The target was the UPF0235 protein TRIP_B170079 from Desulfatiglans, possibly a single domain of it. Its site comprised several strands and an adjoining loop.

Target sequence: MKRSEATPSTILRIKVIPRSSCNQLAGVEGGLLKIKLTAPPVDGKANKALCHFLADLFGKPQTAVTILNGEKGRLKTIRIAEMTSEKADRMIRESMEATR

Starting binder, a 91-residue minibinder: NKEKKERRRKKIEKIKEKIEKVLGEAQEVIRELIRKGKISEEDLQIFSIYKENFAESTKNPEEWDEDEEEDQESILEALERFLRRLRRLAQ

All structures were computed, and every shift in binding was predicted rather than measured. Initially, binder helix 2 lay against target I11, R13, L68 and N69, while helix 3 reached target K72 and R74. Each variant was made from, and compared with, the best design so far, called the working design. Changed positions always belong to the binder.

For N to K at position 53, predicted binding moved downward. This helix 2 asparagine had hydrogen-bonded to target R13, and the variant could not be placed reliably. Lysine may have been repelled by the arginine. N53 stayed.

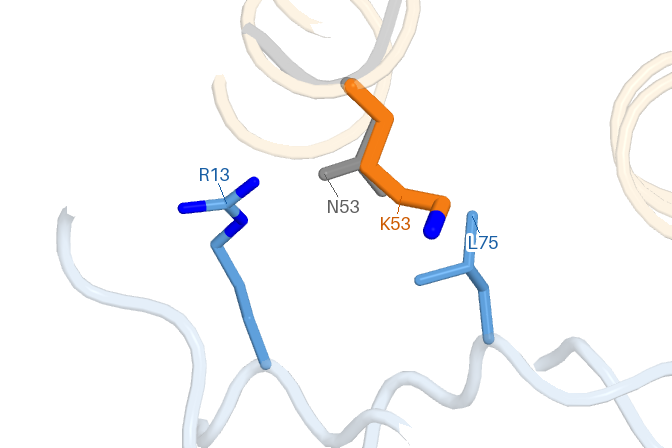
N to K at position 53, overlaid on the earlier pose near target R13 and L75, with the old side chain gray, the new orange and target residues blue. Each close-up shows one of several predicted models, with close polar atoms joined by dashes; a bond that most other predictions lack is treated as absent in the text.

With Q to I at position 45, affinity was expected to fall sharply. The glutamine, in helix 2, had rested against target I11, whereas the variant's placement was uncertain. A branched hydrocarbon apparently could not replace a flexible polar side chain, even beside a hydrophobic partner. Q45 stayed.

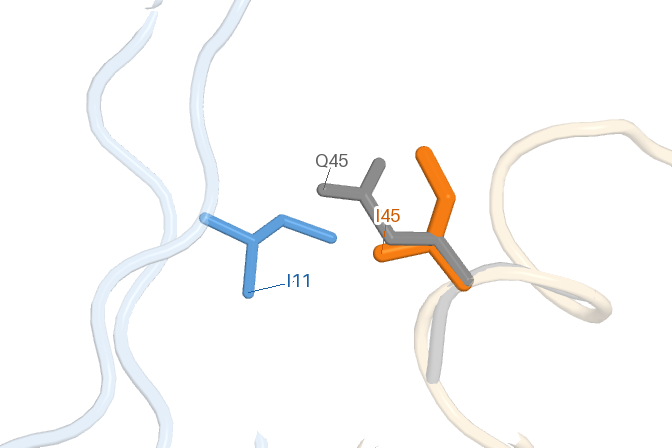
Q to I at position 45, overlaid on the earlier pose beside target I11.

The binder bearing S to A at position 57 and E to Y at position 70 far outperformed the working design in the model. Neither original residue had made steady contact. Now A57 in helix 2 grazed target L75, and Y70 in helix 3 met target V42. Binder N53 also reached L75 and binder E56 engaged target K15 and L32, although binder I46 left target L68. Broader nonpolar contact and the new salt bridge plausibly helped, but neither change was isolated. Both were carried forward.

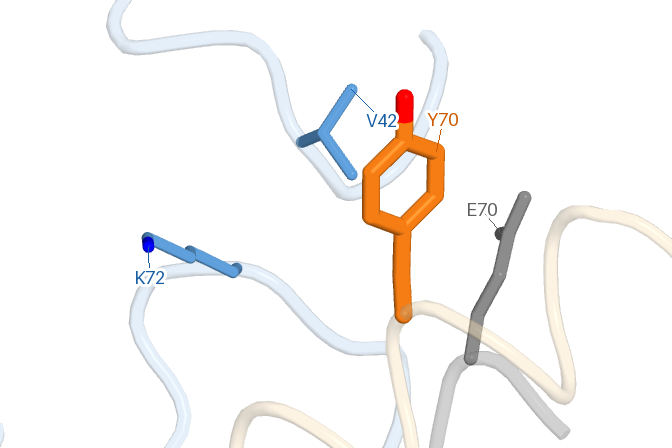
E to Y at position 70, with target V42 and K72.

For D to Y at position 67, the predicted direction was steeply downward. This helix 3 aspartate had formed a salt bridge with target R19 and lain against target R74. No dependable complex emerged with tyrosine, whose ring may have been too bulky there. The change was discarded.

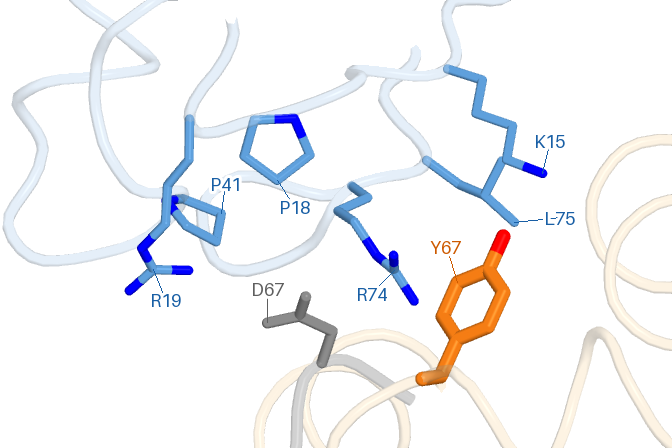
D to Y at position 67, with target K15, P18, R19, P41, R74 and L75.

With E to L at position 56, computed affinity dropped greatly. The helix 2 glutamate had paired with target K15 while touching target L32 and L75. Leucine kept only L75, and binder Q45 lost target I11. The site seemed to need a charged tip as well as a carbon stem, and E56 was retained.

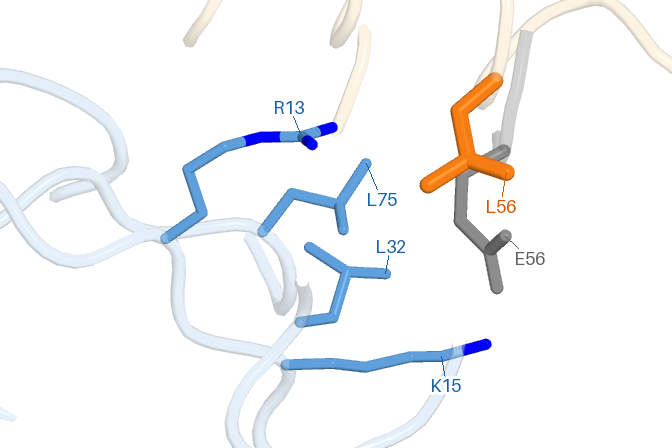
E to L at position 56, with target R13, K15, L32 and L75.

The binder bearing Y to F at position 50, E to F at position 52 and D to E at position 67 was predicted to underperform the working design. In helix 2, F50 stayed against target N69 without the hydrogen bond, and F52 stayed against target R13 without the salt bridge. E67 switched its ionic partner from target R19 to R74. Added contacts from binder I46 and Y70 apparently did not compensate. The cost could not be apportioned, and none of the changes was kept.

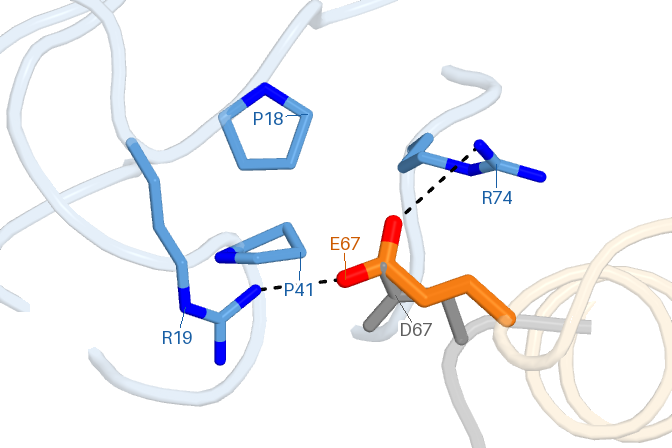
D to E at position 67, with target P18, R19, P41 and R74.

For I to A at position 49, modelled binding moved upward. Isoleucine had touched target R13 and T77, and alanine kept only R13. However, binder I46 now reached target I11 and L68, and binder Y50 reached T77, although binder D67 lost its bridge to target R19. The smaller side chain probably let helix 2 settle closer to the strands. A49 was adopted.

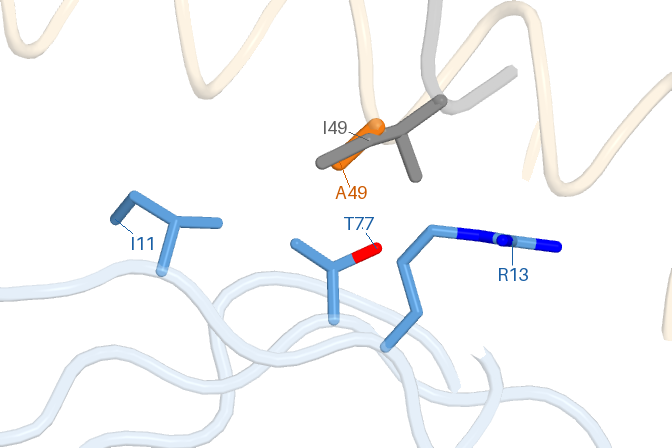
I to A at position 49, with target I11, R13 and T77.

With I to L at position 75, affinity was expected to fall. This helix 3 residue had only brushed target N69, and leucine also brushed target L75. Binder Y50 regained its hydrogen bond to N69, but binder I46, Y50 and N53 lost contact with target I11, T77 and L75, respectively. Isoleucine's shape may have helped position the helices, and it was retained.

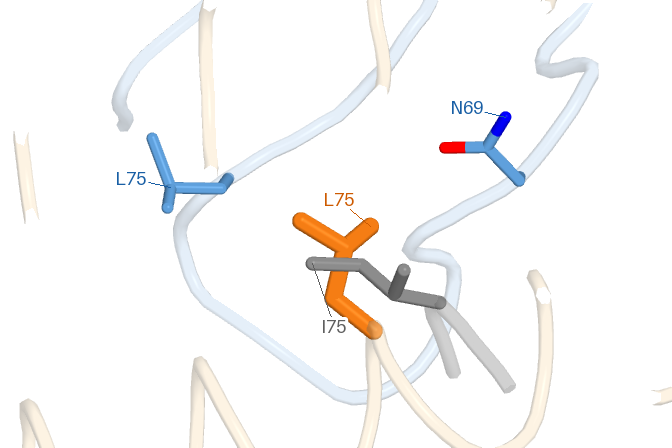
I to L at binder position 75, with target N69 and L75.

The binder bearing E to G at position 52, E to D at position 68 and R to H at position 85 outperformed the working design in the prediction. G52 exchanged a salt bridge to target R13 for a backbone hydrogen bond, and binder N53 closed against the same arginine. In helix 3, D68 turned a faint contact with target R74 into a salt bridge, while position 85 remained without a steady partner. A closer fit around either arginine could have contributed. All three changes were carried forward.

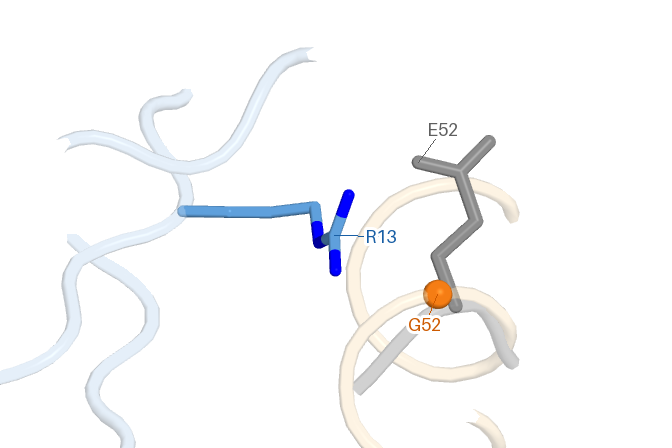
E to G at position 52, with target R13.

For E to K at position 25, predicted binding showed no clear direction. Neither residue at this helix 1 position engaged the target steadily, consistent with tolerance of the charge reversal, although binder Y70 regained target V42. The working design was unchanged.

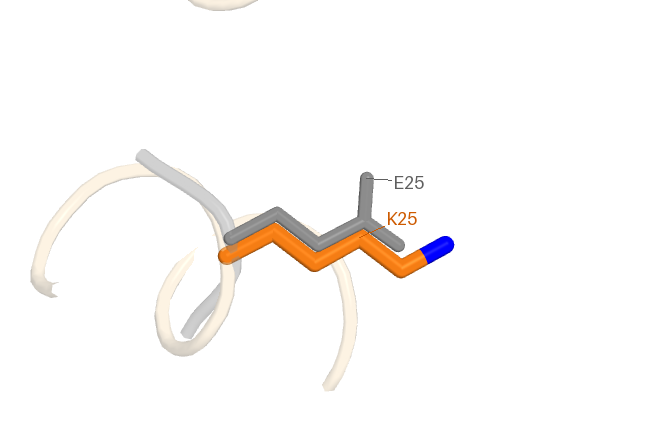
E to K at position 25, with no target residue near enough to draw.

With D to A at position 67, affinity was expected to hold steady. Alanine lay against target R74 as aspartate had, and binder Q45 gained a hydrogen bond to target S85. The charge therefore seemed dispensable in this background, suggesting that bulk had been the earlier tyrosine's problem. D67 stayed.

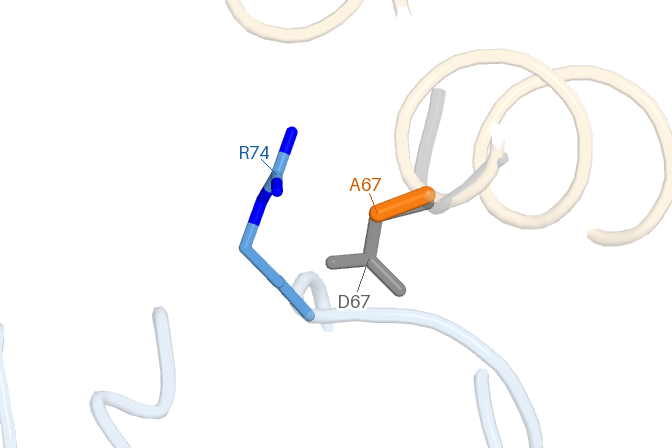
D to A at position 67, with target R74.

The binder bearing G to P at position 52, E to D at position 56 and D to E at position 71 fell far short of the working design in the model. Its arrangement on the target was unresolved. Proline could have distorted helix 2 at target R13, and the shorter D56 might have missed target K15. In helix 3, the longer E71 might have disrupted the hydrogen bonds from D71 to the backbone of target R74 and L75. These possibilities could not be separated, and all three changes were dropped.

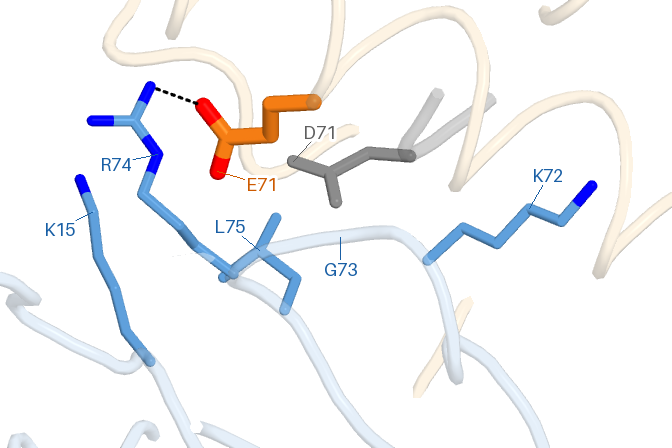
D to E at position 71, with target K15, K72, G73, R74 and L75.

For Y to F at position 50 alone, computed binding stayed about level. The ring kept target N69 but lost target T77. Binder N53 loosened from target R13 and K76, and binder D65 lost a salt bridge to target R74. The contacts did not explain why these losses were tolerated, but the hydroxyl appeared optional. Y50 remained.

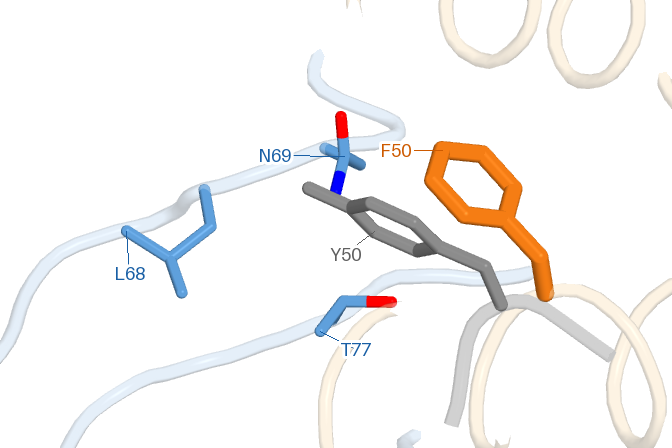
Y to F at position 50, with target L68, N69 and T77.

With T to S at position 58, affinity was predicted to rise. Neither side chain at this helix 2 position contacted the target steadily, so the interface offered no explanation. S58 joined the working design.

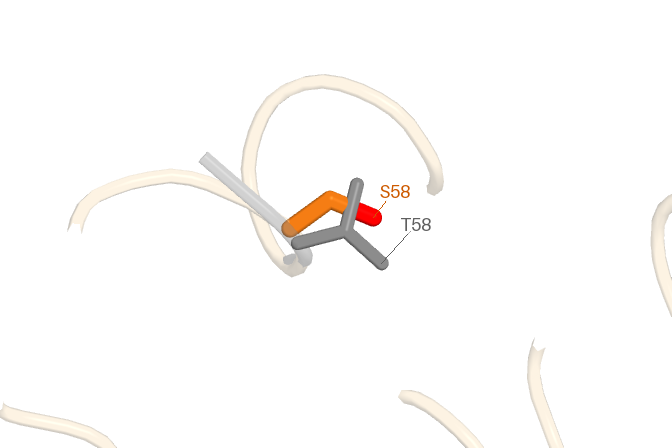
T to S at position 58, with no target residue near enough to draw.

The binder bearing G to A at position 24 and I to A at position 75 was predicted to do far worse than the working design. Position 24 in helix 1 still had no steady partner, and A75 skimmed target N69 as isoleucine had. Yet binder E42 lost nonpolar contact with target I11 and R79, and binder D67 with target R74. Either change might have altered the helical bundle, and neither was kept.

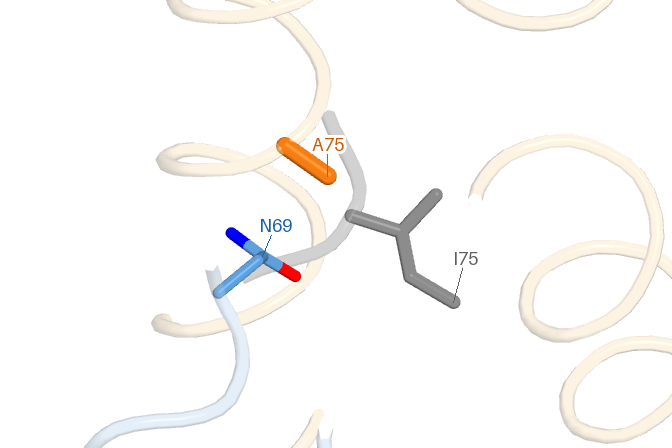
I to A at position 75, with target N69.

For A to V at position 49 with D to E at position 68, predicted binding moved sharply downward. Valine added target T77 to its R13 contact, and E68 preserved the bridge to target R74. Helix 3 gained contacts, but binder E42 and Q45 lost hydrogen bonds to target S9 and the I11 backbone. Renewed bulk at position 49 may have lifted helix 2, although the longer acid could also have mattered. Both changes were discarded.

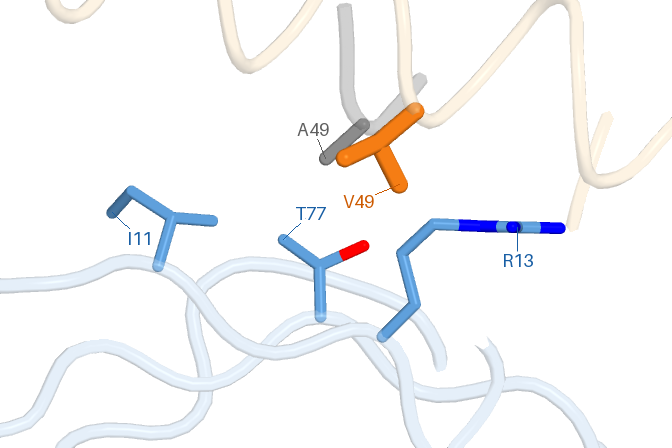
A to V at position 49, with target I11, R13 and T77.

With Q to L at position 45 and R to V at position 81, modelled affinity declined. Leucine still touched target I11 but could not hydrogen-bond to its backbone. V81 in helix 3 likewise lost arginine's bond to the target L68 backbone, and a salt bridge to target R74 passed from binder D67 to D71. Either missing hydrogen bond could have been costly. Neither change was adopted.

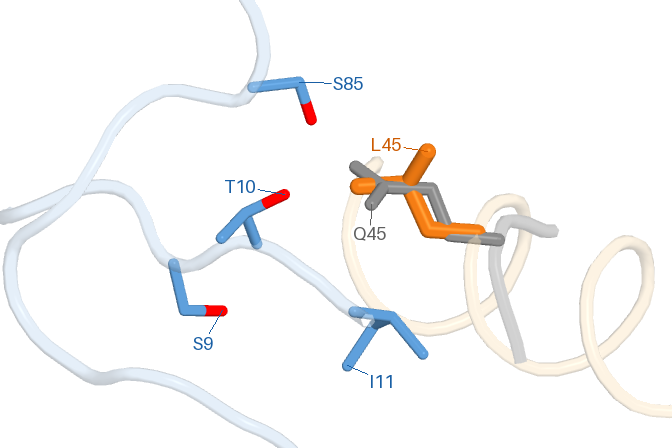
Q to L at position 45, with target S9, T10, I11 and S85.

The binder bearing Y to F at position 70 and I to V at position 75 greatly underperformed the working design in the model. F70 still lay against target K72, while V75 shifted from target N69 to L75. Binder Y50 gained a hydrogen bond to N69 but left target T77, and binder E42 and N53 loosened from target R79 and R13. This resembled the earlier leucine variant at position 75, though the missing hydroxyl could have contributed. Both changes were dropped.

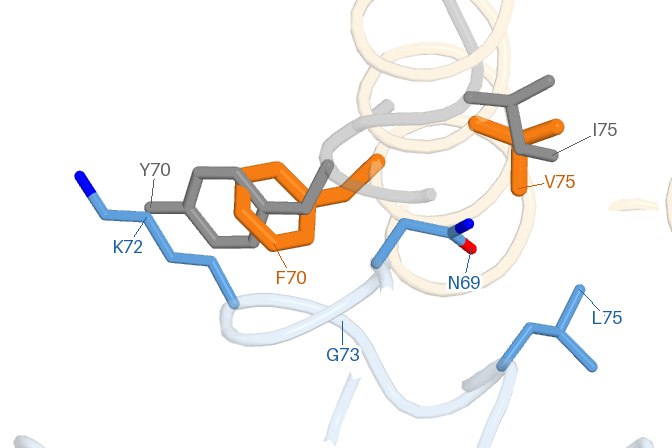
Y to F at position 70 and I to V at position 75, with target N69, K72, G73 and L75.

The best design overall carried A49, G52, A57, S58, D68, Y70 and H85. It was predicted to bind far better than the starting binder, with a confidently modelled interface.

Final sequence: NKEKKERRRKKIEKIKEKIEKVLGEAQEVIRELIRKGKISEEDLQIFSAYKGNFAEASKNPEEWDEDDEYDQESILEALERFLRHLRRLAQ

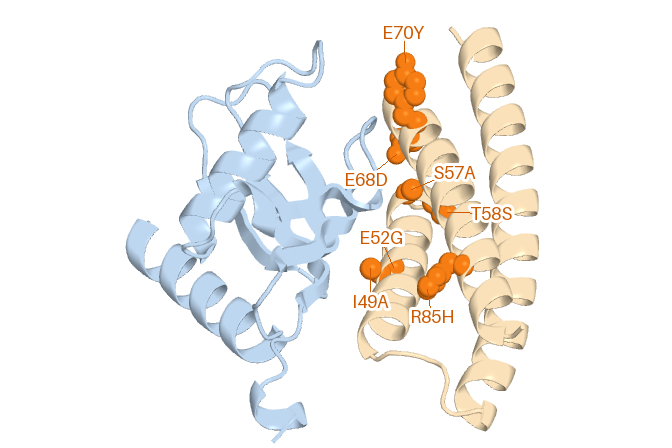
The final complex, with the target pale blue, the binder pale orange and side chains differing from the start as orange spheres.

The predictions favored a helix 2 fitted closely to the target's strands. Binder E42 paired with target R79, I46 covered target I11 and L68, and an aromatic ring at position 50 met target N69. Near target R13, they favored a small residue at position 49 and a neutral amide at 53, with glycine accepted at 52. Polar reach also appeared important, with binder Q45 bonding to the target I11 backbone and E56 pairing with target K15.

Around target R74, the preferred design placed binder D65, D67, D68 and D71, although the charge at 67 seemed expendable. Binder Y70 lay against target K72, and R81 bonded to the target L68 backbone. The predictions argued against lysine at binder position 53, hydrophobic replacements at 45 or 56, and a large ring at 67. They also favored keeping binder I75, since every variant replacing it fared worse despite its marginal contact with the target.